# A nanobody against a cyanobacterial DUF433 protein

The nanobody covers a largely helical surface on a DUF433 domain-containing protein from Cyanophyceae. A tryptophan lies there among valine, alanine and leucine side chains, bordered by polar and charged groups, many of them acidic.

Target sequence: MTQYSLKLPPKLQQEAEKYATDQGITLDNLIIWAIAEKIGSLKQSLDNNNFPDIVYSRNQEGEMIPKLRGTNIQVKTLVVAVKNWQLTPQQVADEYGISEEKVNNVMAFYEQHRQEIDTAHREADLFEIATDKVLESIYNE

Starting nanobody: QLQLVESGGGLVQAGGSMRLSCAASRNIDNYPMGWHRQAPGKQRELVAKILRGTPSYADSVKGRFTISRDNTKNTVYLQMNSLKVEDTAVYYCAAMSLSGGNEYWGQGTQVTVSS

A model of the two together, with the target as the first chain:
Amino acid sequence: MTQYSLKLPPKLQQEAEKYATDQGITLDNLIIWAIAEKIGSLKQSLDNNNFPDIVYSRNQEGEMIPKLRGTNIQVKTLVVAVKNWQLTPQQVADEYGISEEKVNNVMAFYEQHRQEIDTAHREADLFEIATDKVLESIYNE
Amino acid sequence: QLQLVESGGGLVQAGGSMRLSCAASRNIDNYPMGWHRQAPGKQRELVAKILRGTPSYADSVKGRFTISRDNTKNTVYLQMNSLKVEDTAVYYCAAMSLSGGNEYWGQGTQVTVSS
């Protein structure tokens, strides 16, 4: 994480501080959230006509992550399955309950967004997190 | 967090056999499991994977390598027969989460095939 100094117009700073206080968050967190939301909106607008199946949503770390529309499946998840694990688009479609066409559309999106997707973080596996919490609760008694 | 630990690597003569093991820290029934290898100066490549009981192999190792799993022991195996000098690499056990797409990797075990 890098540090950056920001000069805000006085009225904007006052409004942002008041809003952050009213919401129970820091000004820094409000700014980070606002930047992440704006970047996601801009990425969505740029790609909307070419890749209608791809939408950006915020992950738990505040980053805007491309996902398959109507699902909680990240683009990177499908790319890893096809590229790194050499699953066919049909195998991926079967495993995730989506059409092969959507898998192919995700791979086409990837070809135009390789660096973004290759460096993207993935969300933790929710099943594994839930299992870990159950096991911790059992073993710590 | 799923942890994977490889064992069984070492030095072997060309034409020989070796069995690698990968112990998982928890149940692996719902994970695609695989073995990847990385030779010096080369990209890591998928060697074998097993998805829902169905194995598949890279062309370079078909007929010589066999992947298997023992879900009662949370362990995956790679039986390597008719080894060639070209098989020399660090071999990594890996798992992929189907729900989140996370990859879990062991630290690797060296396999060296001498002529």

All structures and binding effects described here are computed predictions, not experimental measurements. Residues are numbered sequentially along each chain, without an antibody numbering scheme. Each variant is made from and compared with the incumbent, the best design so far, which is initially the starting nanobody.

## 1. Ala94 to Pro

Changing Ala94 to Pro in CDR3 lowers computed binding, and the edit is dropped. Alanine rests against target Trp85, whereas the proline variant has no reliably predicted placement. Proline restricts the backbone and removes an amide hydrogen, which may distort the base of the loop.

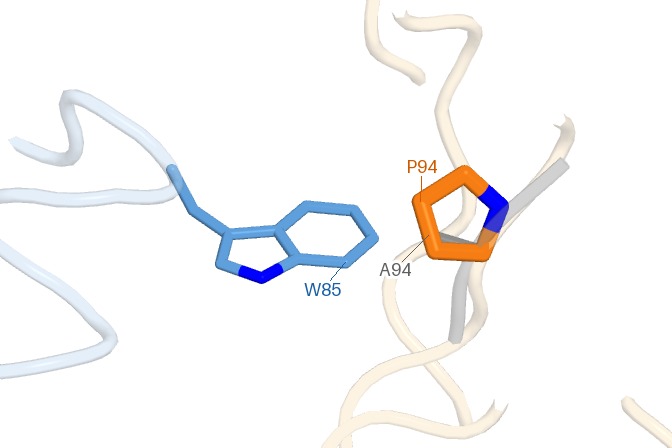
Ala94 to Pro, with the old side chain in gray, the new one in orange and target Trp85 in blue. Each close-up shows one of several predicted models, with close polar atoms joined by dashes; the description keeps to bonds found in a majority of the models.

## 2. Leu98 to Tyr

Leu98 to Tyr in CDR3 leaves computed binding about the same, so the incumbent stays. The leucine backbone hydrogen-bonds to target Tyr96, while tyrosine only grazes that residue and Glu95. Binder Met96 gains contact with target Tyr96, and binder Gly100 loses its hydrogen bond to target Thr77. These changes may roughly cancel.

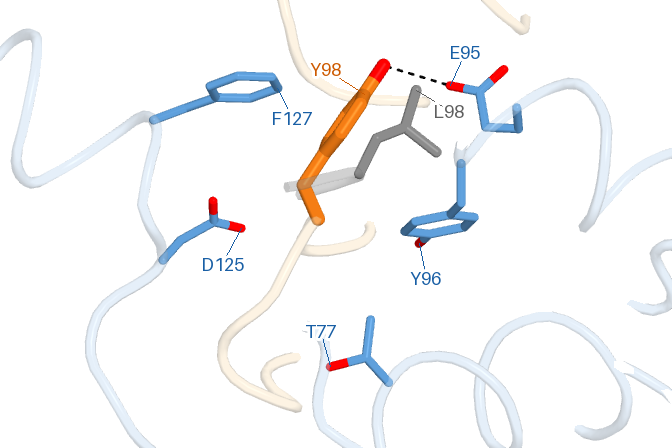
Leu98 to Tyr, with target Thr77, Glu95, Tyr96, Asp125 and Phe127.

## 3. Gly100 to Tyr

With Gly100 changed to Tyr in CDR3, the model finds the variant about as likely to bind, and it is set aside. A backbone hydrogen bond to target Thr77 gives way to a glancing contact, while binder Leu98 settles against target Glu95. The loop seems to accommodate the ring without profiting from it.

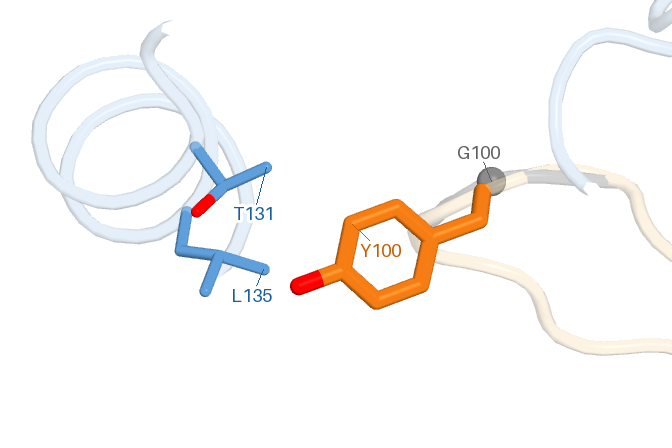
Gly100 to Tyr near target Thr131 and Leu135, with the old binder overlaid on the new pose.

## 4. Ser99 to Met

Ser99 to Met, also in CDR3, makes little difference to computed binding and is not kept. Serine hydrogen-bonds to target Asp125; methionine instead lies against target Phe127. Binder Arg26 also loses its salt bridge to target Asp132. The new nonpolar contact plausibly offsets the polar losses.

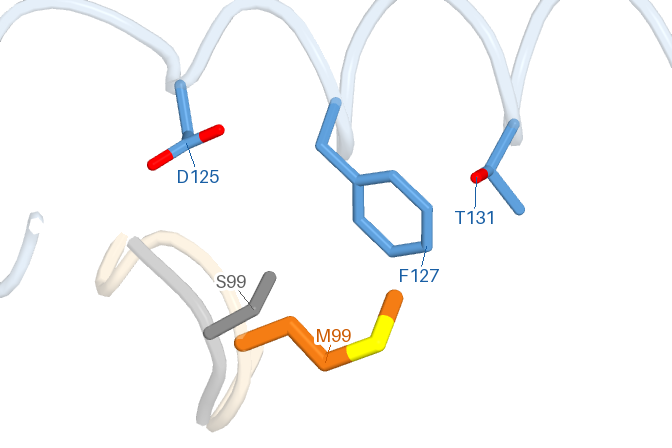
Ser99 to Met, with target Asp125, Phe127 and Thr131.

## 5. Gly34 to Arg

Computed binding falls sharply when Gly34 in CDR1 is changed to Arg, and the incumbent stands. Glycine lies just within reach of target Trp85, but with arginine the model cannot place the binder with confidence. A long, charged side chain probably crowds the space that receives the tryptophan ring.

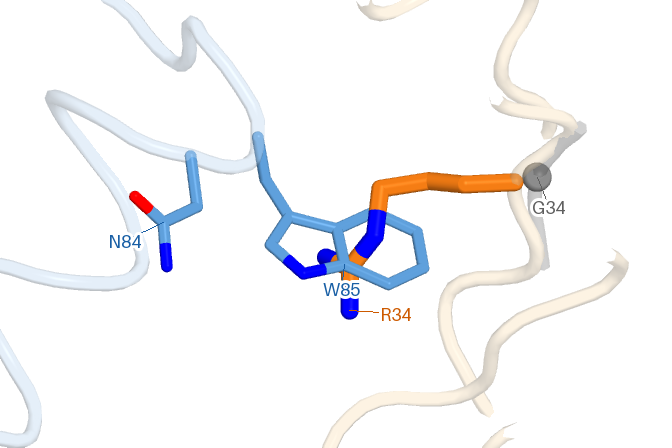
Gly34 to Arg beside target Asn84 and Trp85, with the variant overlaid on the earlier design's pose.

## 6. Gly101 to Gln

Gly101 to Gln in CDR3 makes the nanobody less likely to bind, by the model, and is discarded. The glycine backbone hydrogen-bonds to target Arg122, whereas the variant's bound arrangement is uncertain. The loop may need glycine's small size or conformational freedom here.

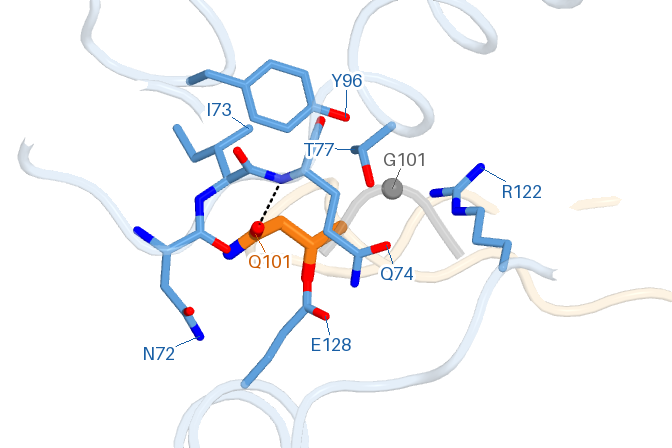
Gly101 to Gln, with target residues including Gln74, Thr77, Tyr96 and Arg122.

## 7. Ala94 to Trp

Ala94 to Trp sends computed binding far down, so alanine remains. Its methyl group meets target Trp85, and no dependable complex emerges with the much larger indole. Taken with the proline result, this suggests a tight site suited to a small residue with an ordinary backbone.

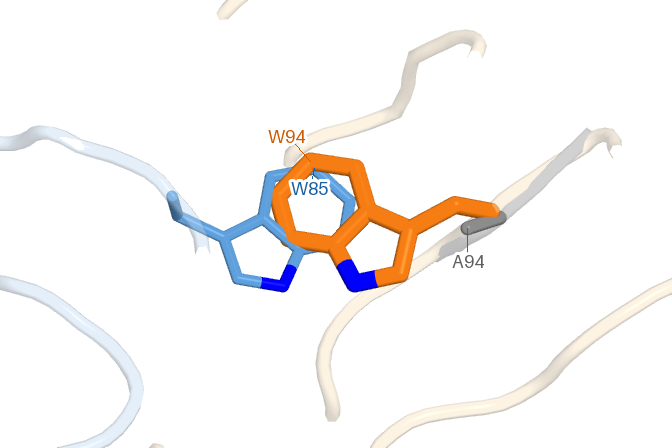
Ala94 to Trp beside target Trp85, with the variant overlaid on the earlier design's pose.

## 8. Glu103 to Ile

By the model, the CDR3 edit Glu103 to Ile leaves the nanobody far less likely to bind, and it is rejected. Glutamate touches target Val80, hydrogen-bonds to target Asn84 and Trp85, and forms a salt bridge with target Arg122. The variant has no trustworthy placement. Isoleucine can supply none of the polar interactions, which probably accounts for the loss.

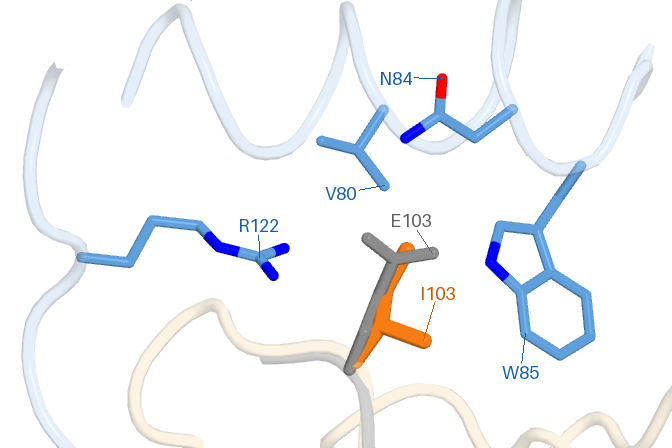
Glu103 to Ile among target Val80, Asn84, Trp85 and Arg122, with the variant overlaid on the earlier design's pose.

## 9. Arg26 to Asn

After Arg26 to Asn in CDR1, computed binding holds roughly level and the incumbent is retained. Arginine forms salt bridges with target Glu128 and Asp132, while asparagine makes no lasting contact. Binder Tyr104 also loses its hydrogen bond to target Glu128. These interactions may contribute little, as is common where water competes for charged groups.

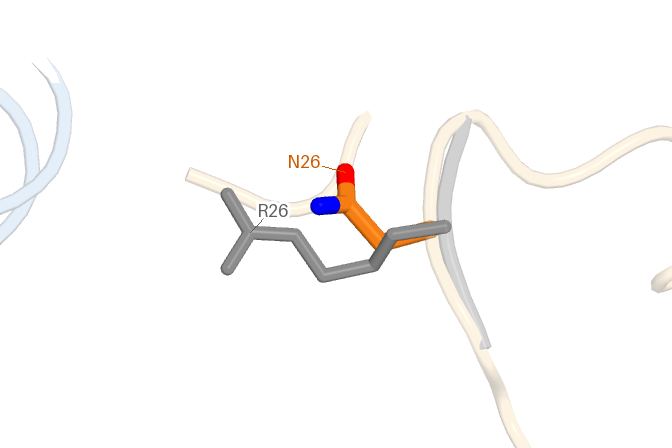
Arg26 to Asn, with the old binder overlaid on the new pose and no target residue close enough to draw.

## 10. Lys49 to Val

Lys49 to Val in CDR2 is about neutral for computed binding and is not carried forward. Valine preserves lysine's contacts with target Trp85 and Leu87 but loses the hydrogen bond to the Trp85 backbone.

Elsewhere, binder Pro32 trades target Trp85 for Glu95, the backbone of binder Arg52 bonds to that glutamate, and binder Met96 reaches target Leu87. Binder Leu98 and Gly100 lose their backbone hydrogen bonds. Nonpolar contact may suffice at position 49, though these rearrangements blur the comparison.

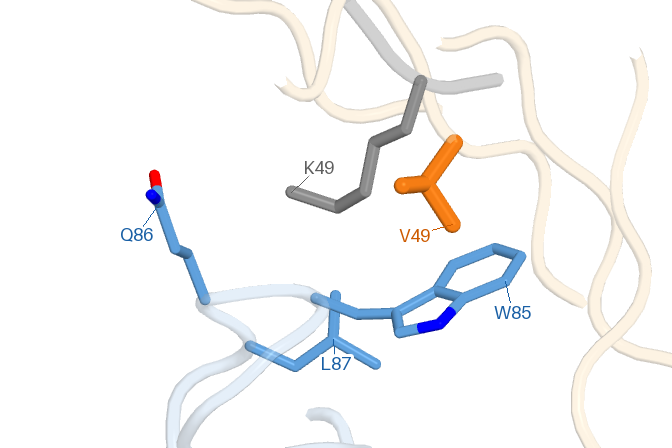
Lys49 to Val, with target Trp85, Gln86 and Leu87.

## 11. Ser99 to Arg

The Ser99 to Arg variant is about as likely to bind as the incumbent, by the model, and does not replace it. Like methionine, arginine exchanges the hydrogen bond to target Asp125 for contact with target Phe127. It forms no salt bridge despite the acidic surroundings, and the position appears tolerant of quite different side chains.

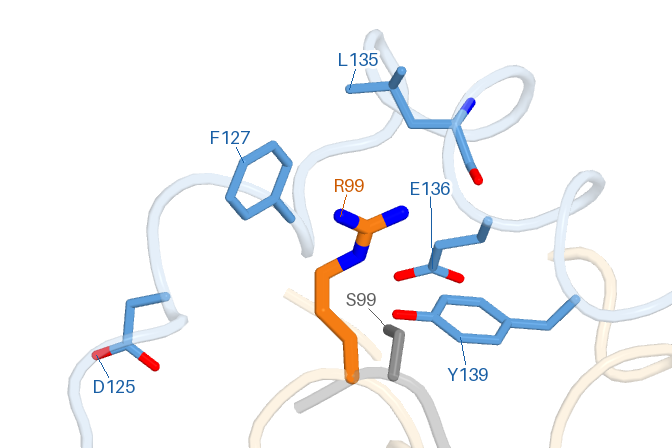
Ser99 to Arg, with target Asp125, Phe127, Leu135, Glu136 and Tyr139.

## 12. Arg26 to Gln

Computed binding hardly moves with Arg26 to Gln, so arginine stays. Glutamine finds no stable partner. The salt bridges to target Glu128 and Asp132 disappear, as does the hydrogen bond from binder Tyr104 to Glu128. The agreement with asparagine strengthens the inference that these interactions are dispensable.

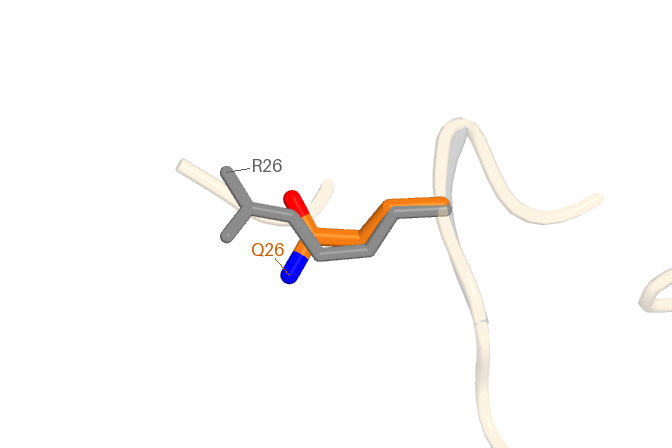
Arg26 to Gln, with the old binder overlaid on the new pose and no target residue within drawing range.

## 13. Ser97 to Tyr

Ser97 to Tyr in CDR3 brings no clear change in computed binding, and the incumbent remains. Serine's hydrogen bond to target Asp125 is lost, and tyrosine offers no persistent contact in return. Binder Arg26 also parts from target Asp132. As at position 99, an individual bond to Asp125 seems to matter little.

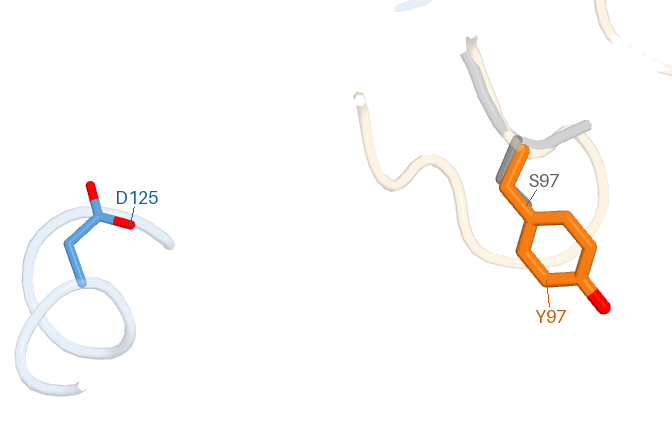
Ser97 to Tyr, with target Asp125.

## 14. Asn102 to Ser

Asn102 to Ser in CDR3 raises computed binding greatly, and this variant becomes the incumbent. Asparagine only skims the target from Arg122 to Asp125, whereas serine sits against Arg122.

Contacts also change farther away. Binder Leu51 meets target Gln91, binder Arg52 hydrogen-bonds to the backbone of target Asp94, and binder Met96 moves from target Ala81 to Leu87. Binder Pro32 and Lys49 lose their close packing with target Trp85. The shorter side chain may let CDR3 seat more comfortably, although no single contact explains so large a gain.

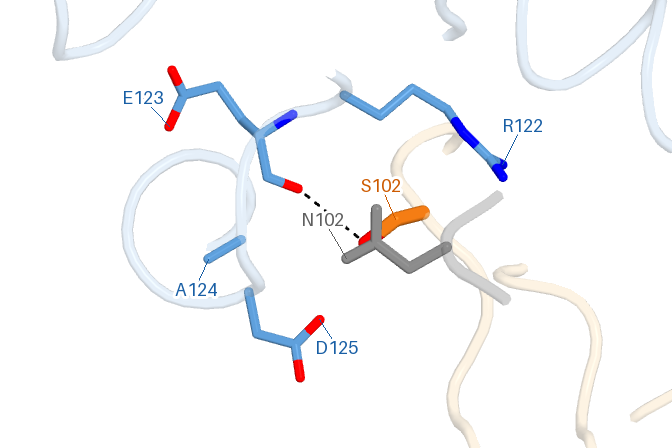
Asn102 to Ser, with target Arg122, Glu123, Ala124 and Asp125.

## 15. Ser102 to Asp

Changing Ser102 to Asp makes the new incumbent far less likely to bind, by the model, so serine is kept. Aspartate makes no consistent contact, even with the oppositely charged target Arg122. Binder Leu51, Arg52 and Met96 lose the contacts gained with serine, while packing returns at target Val80, Ala81 and Trp85. Aspartate resembles asparagine in size and may fit as awkwardly, and target Glu123 and Asp125 could also repel its charge.

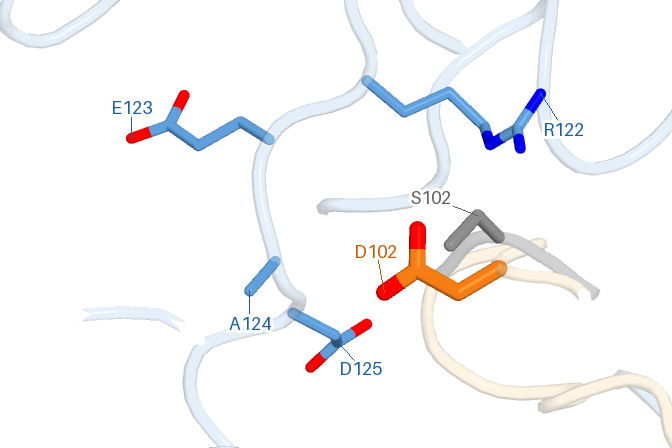
Ser102 to Asp, with target Arg122, Glu123, Ala124 and Asp125.

## 16. Leu51 to Trp

With Leu51 changed to Trp in CDR2, computed binding drops steeply and the edit is abandoned. Leucine fits against target Leu87, Gln91 and Glu95, of which tryptophan retains only Glu95.

The binder shifts, and its Lys49 and Arg52 lose their hydrogen bonds to the target backbone. Binder Pro32 regains target Trp85, and binder Met96 leaves target Leu87 for Val80 and Ala81. The indole is probably too bulky for the earlier arrangement.

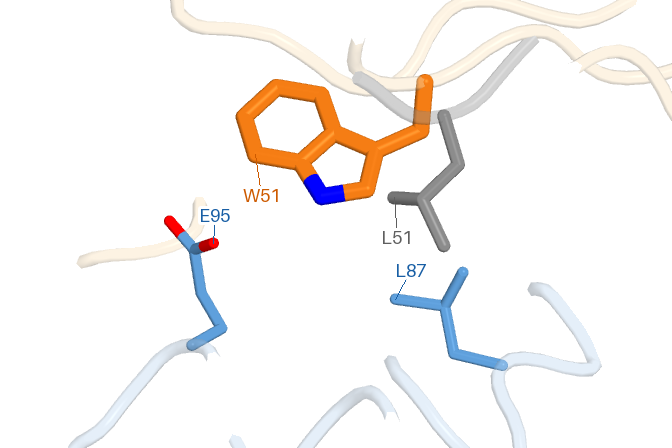
Leu51 to Trp beside target Leu87 and Glu95, with the old binder overlaid on the new pose.

## 17. Pro32 to Leu

Computed binding goes up with Pro32 to Leu in CDR1, and the edit joins Ser102 in the incumbent. Proline merely brushes target Trp85 and Glu95, whereas leucine nestles against target Trp85 and Leu87.

The binder shifts here too, bringing its Lys49 against target Trp85 and its Met96 against target Val80 and Ala81. Binder Leu51 releases target Gln91 and Glu95, and binder Arg52 loses its bond to target Asp94. Fuller coverage of the hydrophobic patch plausibly outweighs these losses.

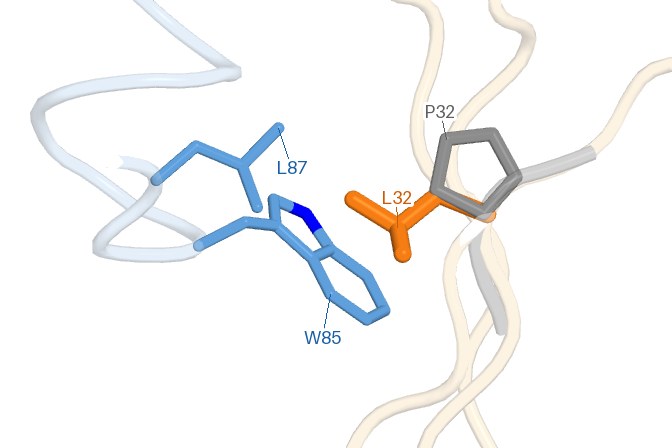
Pro32 to Leu beside target Trp85 and Leu87, with the old binder overlaid on the new pose.

## What this target wants from a binder

The best design overall combines Asn102 to Ser with Pro32 to Leu. By the model, it is far more likely to bind than the starting nanobody, and its interface is predicted with confidence.

Final sequence: QLQLVESGGGLVQAGGSMRLSCAASRNIDNYLMGWHRQAPGKQRELVAKILRGTPSYADSVKGRFTISRDNTKNTVYLQMNSLKVEDTAVYYCAAMSLSGGSEYWGQGTQVTVSS

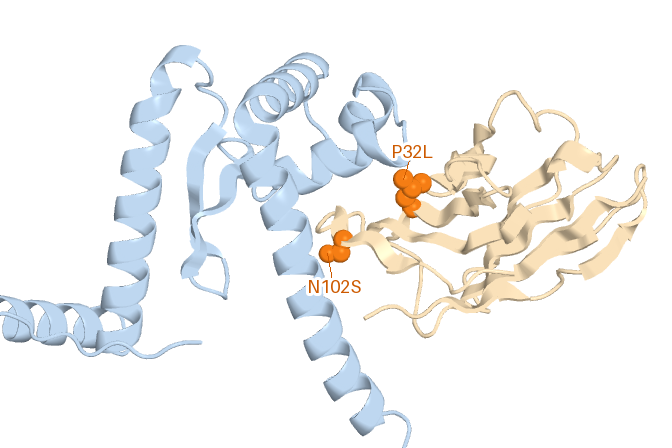
The final complex, with the target in pale blue, the binder in pale orange and the changed side chains, Leu32 and Ser102, as orange spheres.

The predictions favor a close, largely nonpolar enclosure for target Trp85, formed by binder Leu32, His36, Leu46, Lys49, Ala94 and Met96. Leucines at binder positions 32 and 51 extend that cover to target Leu87. They also favor glutamate at binder position 103, which hydrogen-bonds to target Asn84 and Trp85. Beside it, small, neutral serine at 102 is preferred to asparagine or aspartate, perhaps for loop fit, since its contact with target Arg122 is not evident in the final complex.

The edits to avoid, by these predictions, are those that add bulk at binder Gly34, Leu51, Ala94 or Gly101, put proline at 94, or make 103 hydrophobic. Binder positions 26, 49 and 97 to 100 tolerate the substitutions tried in the starting design, but none of those substitutions clearly raises computed binding.